# Mutations at the interface of a nanobody with a bacterial glutaredoxin

Target, a bacterial glutaredoxin: MLFMKGTPDMPRCGFSAQTVACLRDAGAEFGAMDILPDPRIRQTLSAHSGWPTIPQLFIDGQLVGGCDIVTELHESGQLRELVKAAA

Starting binder, a nanobody (VHH): QVQLQESGGGLEQAGDSLRLSCAASGLTSGIVRDGWFRQAPGKEREFVAYISARSGNTYYTNSVKGRFTISRDNAKNTVYLQMNSLKPEDTAVYYCARLVLVVTPRTFTRRIYWGQGTQVTVSS

The predicted pose of the binder on its target:
Amino acid sequence: MLFMKGTPDMPRCGFSAQTVACLRDAGAEFGAMDILPDPRIRQTLSAHSGWPTIPQLFIDGQLVGGCDIVTELHESGQLRELVKAAA
Amino acid sequence: QVQLQESGGGLEQAGDSLRLSCAASGLTSGIVRDGWFRQAPGKEREFVAYISARSGNTYYTNSVKGRFTISRDNAKNTVYLQMNSLKPEDTAVYYCARLVLVVTPRTFTRRIYWGQGTQVTVSS
């Protein structure tokens, strides 16, 4: 599950767009939620994660990280491994 | 395991500058982010800044952009927060934090290690 600004086909910020690009390039099937319509979603995510950046990627209910972590995982080939294991 | 020790807190006047240090020890592998959080009396702990150990890229909360600078000395395994143009609303306990993410063949682990905190007080 990816919490993001906008949708995968119409991202509303560059960090969200970059994260979607990494996930698609890694061959991930993922659900997404646009956090912009409800500010309480962002507040809840920040309280849960302790690291309040958007986007935030969750796999099996666990926070992986935002754009910079997902990008680093992708550049090392680890994102492909992680999404394959979850599938 | 990771151990973090903050230093450099104190009492300052509004408009002054202060530098915090965070010395890290222990073995670290995987993806690492070093950061600073703060907690004012009666408030929840809030994110201030972080830095990537690999790339050096930085990220700041809006209220400190242009005033605070996070940096890292890899040789000393130490993270700094340079706080300029201090305001009374910057008064808080400042915590150093290290996020470590390790990917395994079947899952991943994500841990946040915290320092003990250092008090920063800014008077008007």

The site on the target comprises a loop bearing W51 and P52, a strand from Q62 to G65, and a helical surface where acidic D68, E72 and E75 lie near nonpolar I69, L73 and L82. Numbering is sequential along each chain and follows no antibody scheme. All mutations are in the binder, and residues belong to it unless assigned to the target.

Every binding outcome is a prediction drawn from a modelled structure, and neither is measured. The starting design is the first lead.

## CDR3 and CDR1 on the nonpolar surface

The first variant, L101I/R110Y/I112D, replaces CDR3 residues that touch target V64, L63 and W51, respectively. Due to these mutations, the predicted interaction is severely undermined. No reliable pose emerges, so the cause is uncertain, although a carboxylate beside target W51 could be costly to bury.

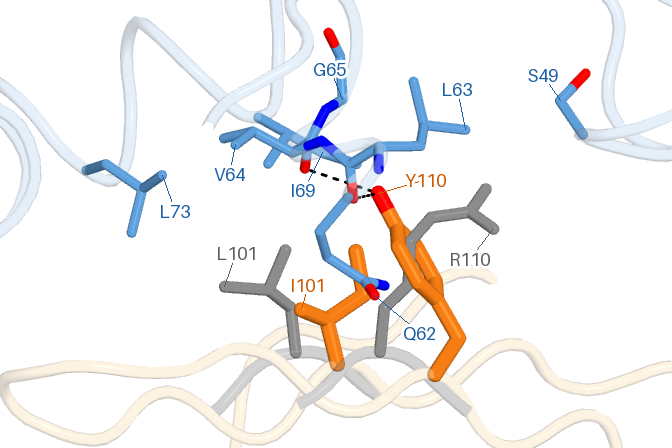
R110Y and L101I near target L63, V64 and I69, with old side chains in gray, new ones in orange and target residues in blue. Dashes in these pictures mark polar contacts in a single prediction; only those that persist from model to model count as bonds in the text.

I31V/R110L shortens a CDR1 residue resting on target I69, E72 and L73, and removes the charge beside target L63. The modelled interface is likely far worse than that of the current lead. The binder cannot be placed with confidence, and lost packing at 31 or lost polarity at 110 could be responsible.

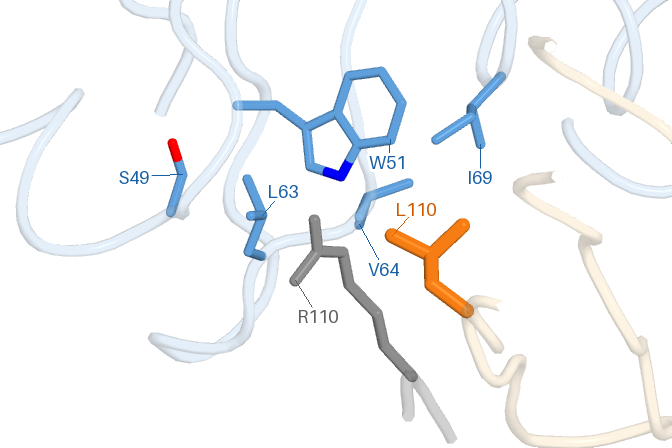
R110L beside target S49, W51 and L63.

## Around target W51 and the acidic helix

R33E/Y50R/R106L alters two residues lying against target W51. R33 in CDR1 also forms salt bridges with target D68 and E72, and Y50 in CDR2 hydrogen-bonds to target D68, while R106 in CDR3 only grazes target A85. With the current lead as the baseline, the variant raises predicted affinity and becomes the lead.

E33 hydrogen-bonds to target W51, and R50 to target T53 and the target P52 backbone. S52 and N57 gain hydrogen bonds to target D68, although L101 leaves target V64. This network may outweigh the lost salt bridges and the like charges of E33 and target D68.

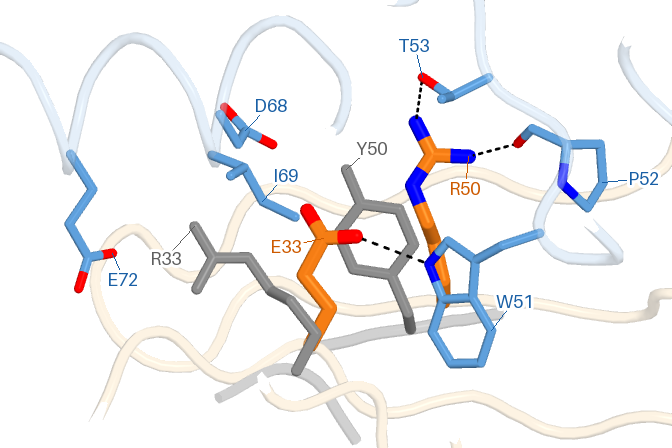
R33E and Y50R among target W51, P52, T53 and D68.

S52R/V103I/L106F enlarges three side chains: S52 is bonded to target D68, V103 sits against target L73, Q78 and L82, and L106 brushes target A85. Predicted binding is, tentatively, much reduced. The complex has no dependable arrangement, perhaps because at least one position lacks room for the added bulk.

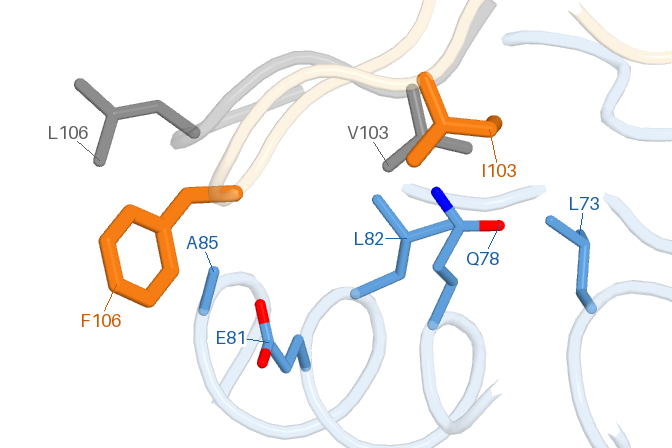
V103I and L106F near target L73, Q78, L82 and A85.

S55Y/Y59T changes CDR2, where S55 scarcely reaches target D68 and Y59 has no consistent contact. The modelled interface is plausibly more stable, and both mutations are carried forward. Y55 lies along target D68, T71, E72 and E75, hydrogen-bonding to the last and to the target E72 backbone. T59 meets target T53, to which R50 loses its hydrogen bond. L99 reaches target I69, and R110 bonds to the target S49 backbone. The tyrosine's broad coverage of the helix probably contributes, though the mutations are not separated.

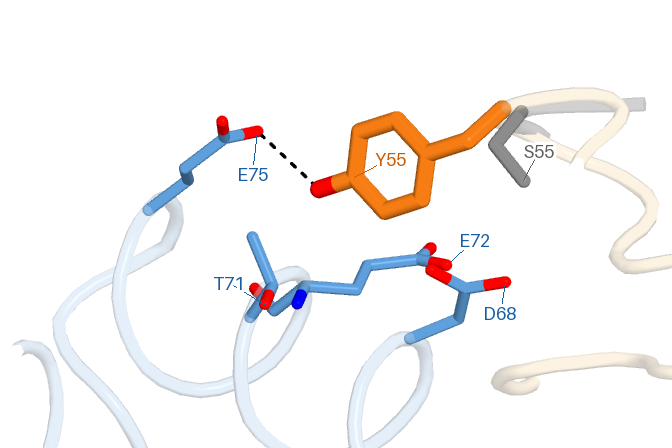
S55Y with target D68, T71, E72 and E75.

Y55T/N57R replaces that tyrosine and an asparagine hydrogen-bonded to target D68. Under these mutations, predicted affinity goes down. R57 touches target F15 and forms a salt bridge with target D68, but T55 makes almost no contact and S52 loses its hydrogen bond. The new charge pair apparently does not repay these losses.

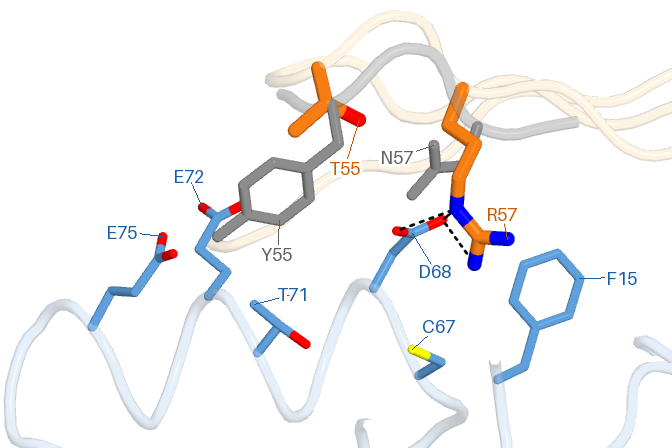
Y55T and N57R near target F15, D68, E72 and E75.

## The target strand and neighboring loop

F108S/R110L removes a CDR3 ring that covers target I59, Q62, L63, V64 and L82, along with the arginine bonded to the target S49 backbone. Due to this pair, the computed interaction is greatly weakened. No credible pose is found, but serine offers little packing surface and a leucine side chain cannot hydrogen-bond, so either may contribute.

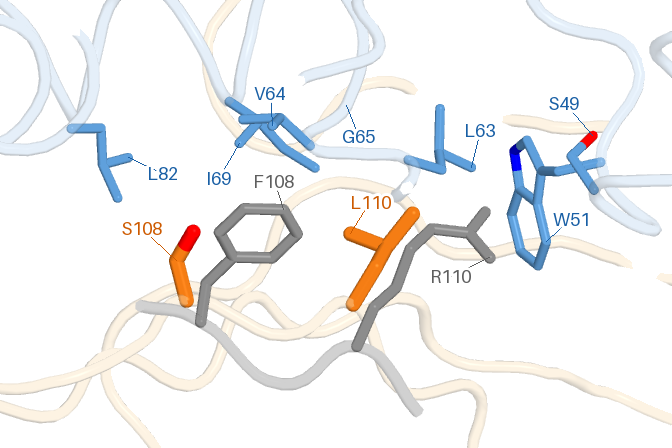
R110L and F108S with target S49, L63, V64 and L82.

R110Y/R111N replaces the same arginine, which also rests on target L63, and a neighbor with no lasting contact. The modelled interface is likely better than that of the current lead, which this variant replaces. Y110 keeps the bond to target S49 and covers both target L63 and V64, while L101 gains contact with target V64 and I69. Tyrosine seems to suit this spot by combining a ring with a hydrogen-bond donor. The first variant's poor result may therefore reflect its other mutations or its different background.

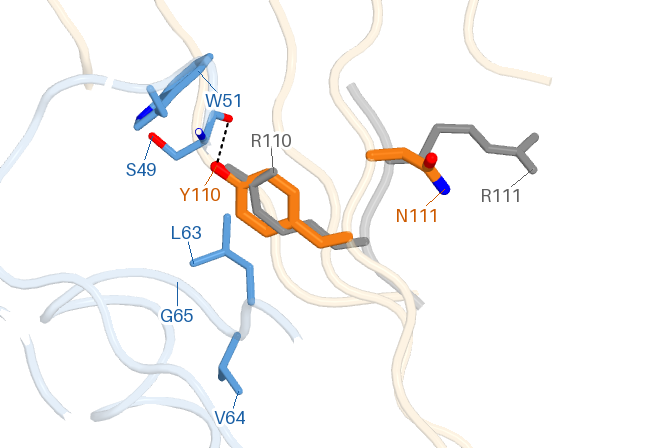
R110Y and R111N near target S49, L63 and V64.

D34Y/L99S changes a CDR1 residue at the fringe of target W51 and a CDR3 leucine set against target W51 and I69. The predicted interface is plausibly less stable. Y34 remains peripheral, and S99 retains only target W51. E33 also stops packing against that tryptophan, F108 leaves target L63, and Y110 loses its backbone bond. Shrinking the leucine may loosen the surrounding interface, though Y34 could share the blame.

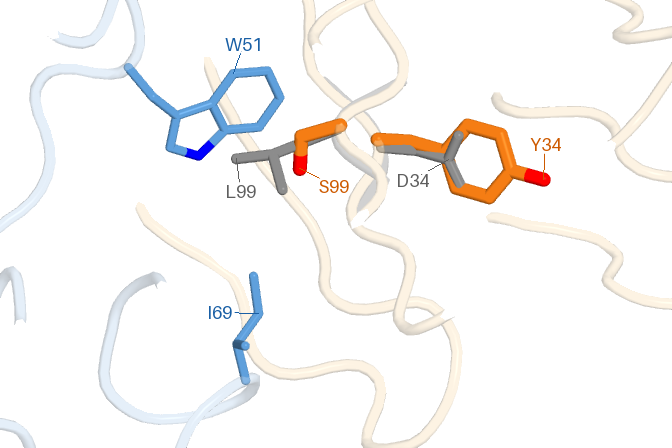
L99S and D34Y beside target W51 and I69.

## Across the helix, loop and strand

Y55S/Y110R restores two starting residues, removing one tyrosine from the target's acidic helix and another from target L63 and V64. Under this reversal, expected affinity falls. S55 hydrogen-bonds to target D68 while S52 ceases to. R110 keeps target S49 and L63 but not target V64, and L101 loses target V64 and I69. The rings appear to supply packing that these polar contacts do not replace.

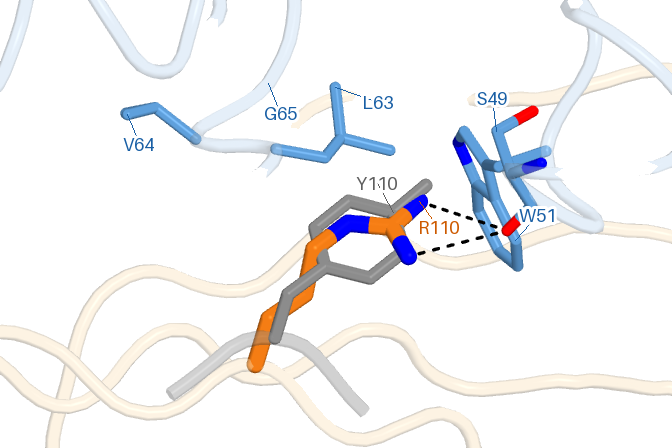
Y110R with target S49, L63 and V64.

N57G/L101R/I112M affects three areas: N57 contacts target F15 and D68, L101 lies on target V64, I69 and L73, and I112 meets target G50 and W51. Due to these changes, the predicted interaction is heavily undermined, leaving no trustworthy pose. A charge on the nonpolar patch under residue 101 is one plausible cause, and losing the N57 hydrogen bond to target D68 is another.

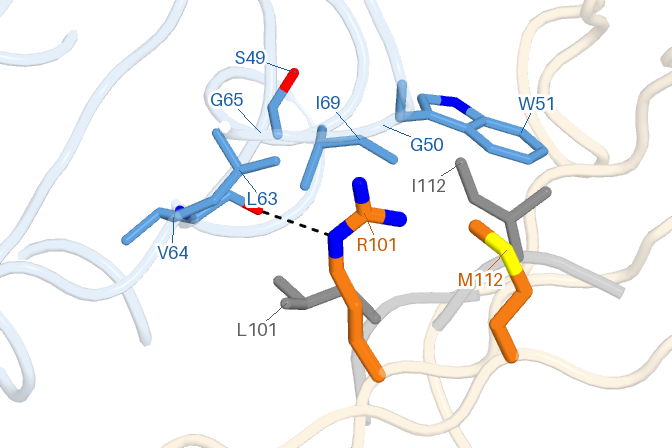
L101R and I112M near target G50, W51, V64 and I69.

E33Y/Y55R/L99G replaces two residues that each contact target W51 and I69, together with the tyrosine on the acidic helix. The computed interface is likely much poorer than that of the current lead. Its geometry is unresolved. Arginine might complement the helix's charge, but any benefit is presumably outweighed by the lost ring or by disruption around target W51.

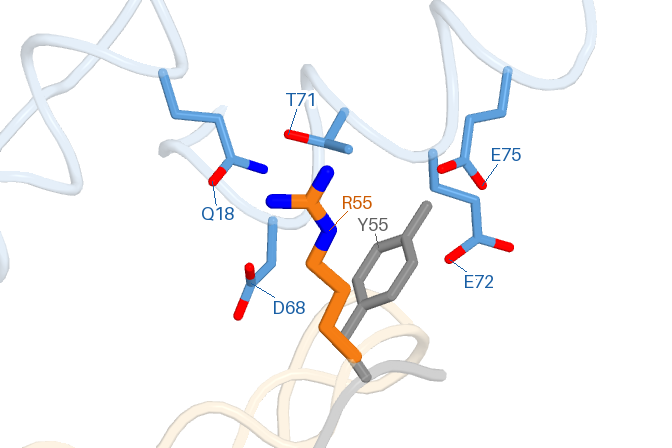
Y55R, laid onto the earlier design's pose, near target D68, T71, E72 and E75.

F108H/Y110F exchanges both rings on the target strand around L63 and V64, deleting the hydroxyl of the residue bonded to target S49. Relative to the current lead, it sharply lowers predicted affinity. H108 gains a hydrogen bond to the target Q62 backbone but loses target L63, while F110 loses both the target S49 bond and target V64. Aromatic character at these two positions is apparently not sufficient.

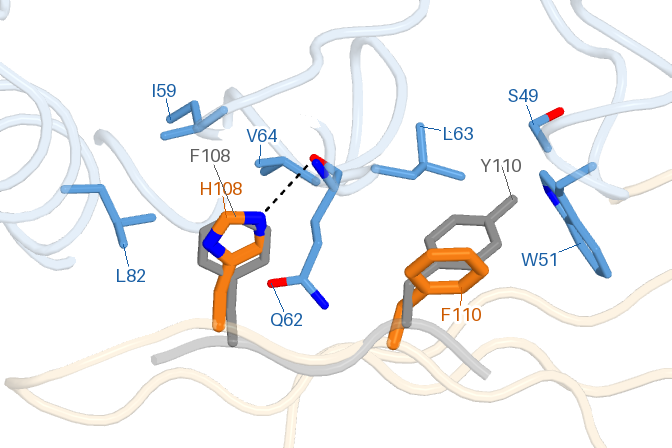
F108H and Y110F with target S49, Q62, L63 and V64.

I31V/S52N trims the isoleucine on target I69, E72 and L73 and enlarges the serine bonded to target D68. Modelled binding appears greatly reduced, and no contacts can be reliably assigned. Both variants containing I31V fare badly, as do both that enlarge S52, which suggests a close fit without establishing which position demands it.

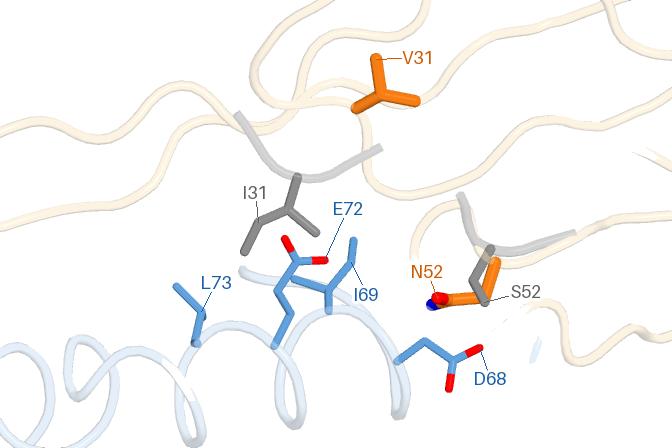
I31V and S52N, superimposed on the earlier design's pose, beside target D68, I69, E72 and L73.

G35A/L99I/L101F adds a methyl group at the edge of target W51 and reshapes the leucines that together cover target W51, V64, I69 and L73. The predicted interface is plausibly far less stable, with no well-defined pose. All three replacements are nonpolar, so shape probably matters here as well as hydrophobicity.

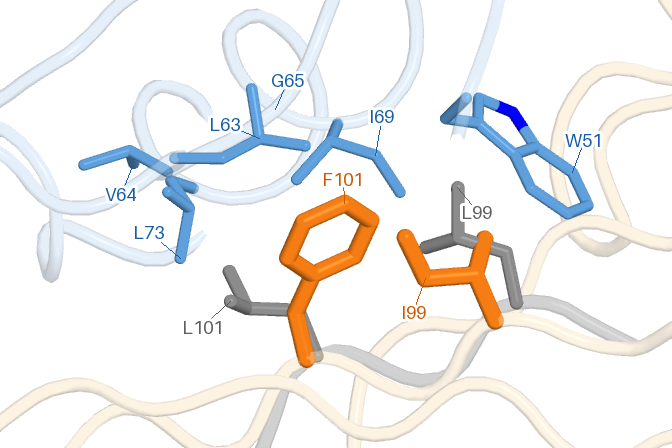
L101F and L99I among target W51, V64, I69 and L73.

## The CDR3 tip and CDR1

D34H/P105G changes an aspartate that only skims target W51 and a CDR3 proline without persistent contact. Under these mutations, predicted affinity goes up, and the variant becomes the current lead. H34 and G105 hardly touch target W51 and L82, respectively. L106 now settles against target E81 and A85, while V103 loses target L82 and Y110 loses target V64. These contacts do not clearly explain the gain; a freer loop or one less negative charge near an acidic site may help.

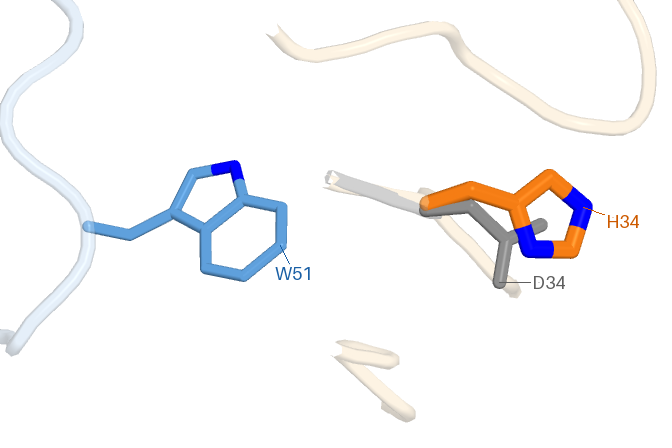
D34H beside target W51.

L106V/F108T shrinks the leucine on target E81 and A85 and the phenylalanine spanning the target strand and target L82. With both changes, the predicted interaction is essentially undisturbed, and the current lead is retained. V106 keeps target A85, and T108 keeps target L82 while hydrogen-bonding to target Q62. That bond may offset the lost packing, so a ring at 108 does not seem essential in this background.

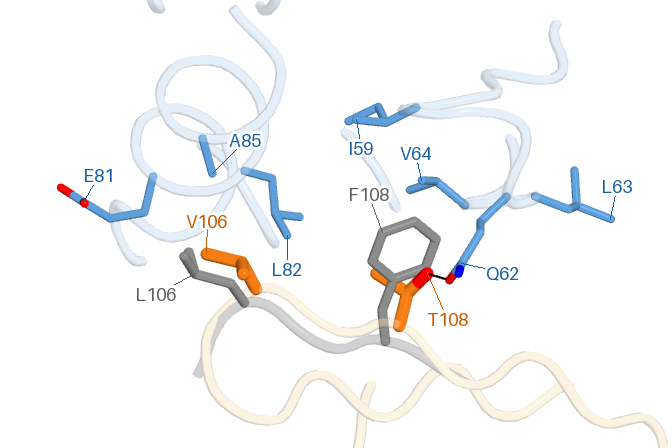
F108T and L106V near target Q62, E81, L82 and A85.

I31F/E33F places rings in CDR1, where I31 touches target I69, E72 and L73 and E33 hydrogen-bonds to target W51. The modelled interface is likely far inferior to that of the current lead. No convincing pose results; crowding near target I69 and loss of the hydrogen bond are both possible reasons.

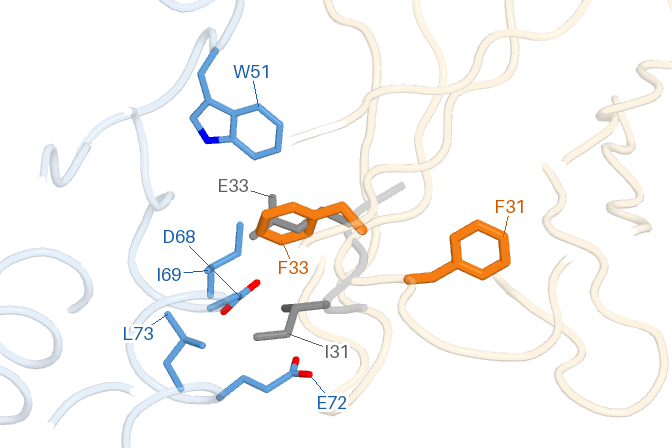
E33F and I31F with target W51, D68, I69 and L73.

## The complete interface

The best design is the lead established by D34H/P105G, and its predicted binding is far better than the starting design's. In total it carries R33E/D34H/Y50R/S55Y/Y59T/P105G/R106L/R110Y/R111N.

Final sequence: QVQLQESGGGLEQAGDSLRLSCAASGLTSGIVEHGWFRQAPGKEREFVARISARYGNTTYTNSVKGRFTISRDNAKNTVYLQMNSLKPEDTAVYYCARLVLVVTGLTFTYNIYWGQGTQVTVSS

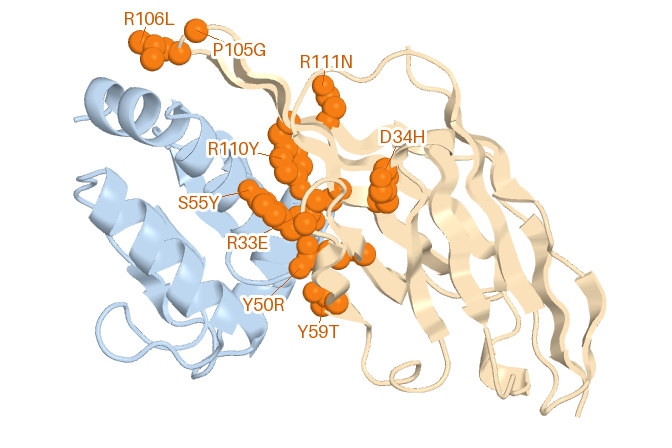
The whole final complex, with the target in pale blue, the binder in pale orange and side chains that differ from the start as orange spheres.

## What the target wants from a binder

Because mutations are always combined, preferences at single positions remain inferences. The predictions favor a closely fitted nonpolar center: framework F37 and F47 against the target W51–P52 loop, L99 and I112 on target W51, and I31 and L101 on target I69 and L73. E33 adds a hydrogen-bond acceptor for target W51.

On the acidic helix, they favor a tyrosine at 55 and compact hydrogen-bonding residues at 52 and 57, with R50 and R54 forming salt bridges to target D68 and E75, respectively. At the strand, they favor a residue at 110 that can both cover target L63 and bond to the target S49 backbone, preferably tyrosine. Position 108 accepts phenylalanine or, alongside V106, a threonine bonded to target Q62. Peripheral H34 and G105 are favored as a pair.

The predictions disfavor variants that resize, reshape or add polarity to the aliphatic residues at 31, 99, 101 and 112, put a ring at 33, or remove hydrogen bonding at 110. They also argue against adding arginine merely because the helix is acidic, since every variant with one at 52, 55 or 57 is predicted to bind less well than its lead.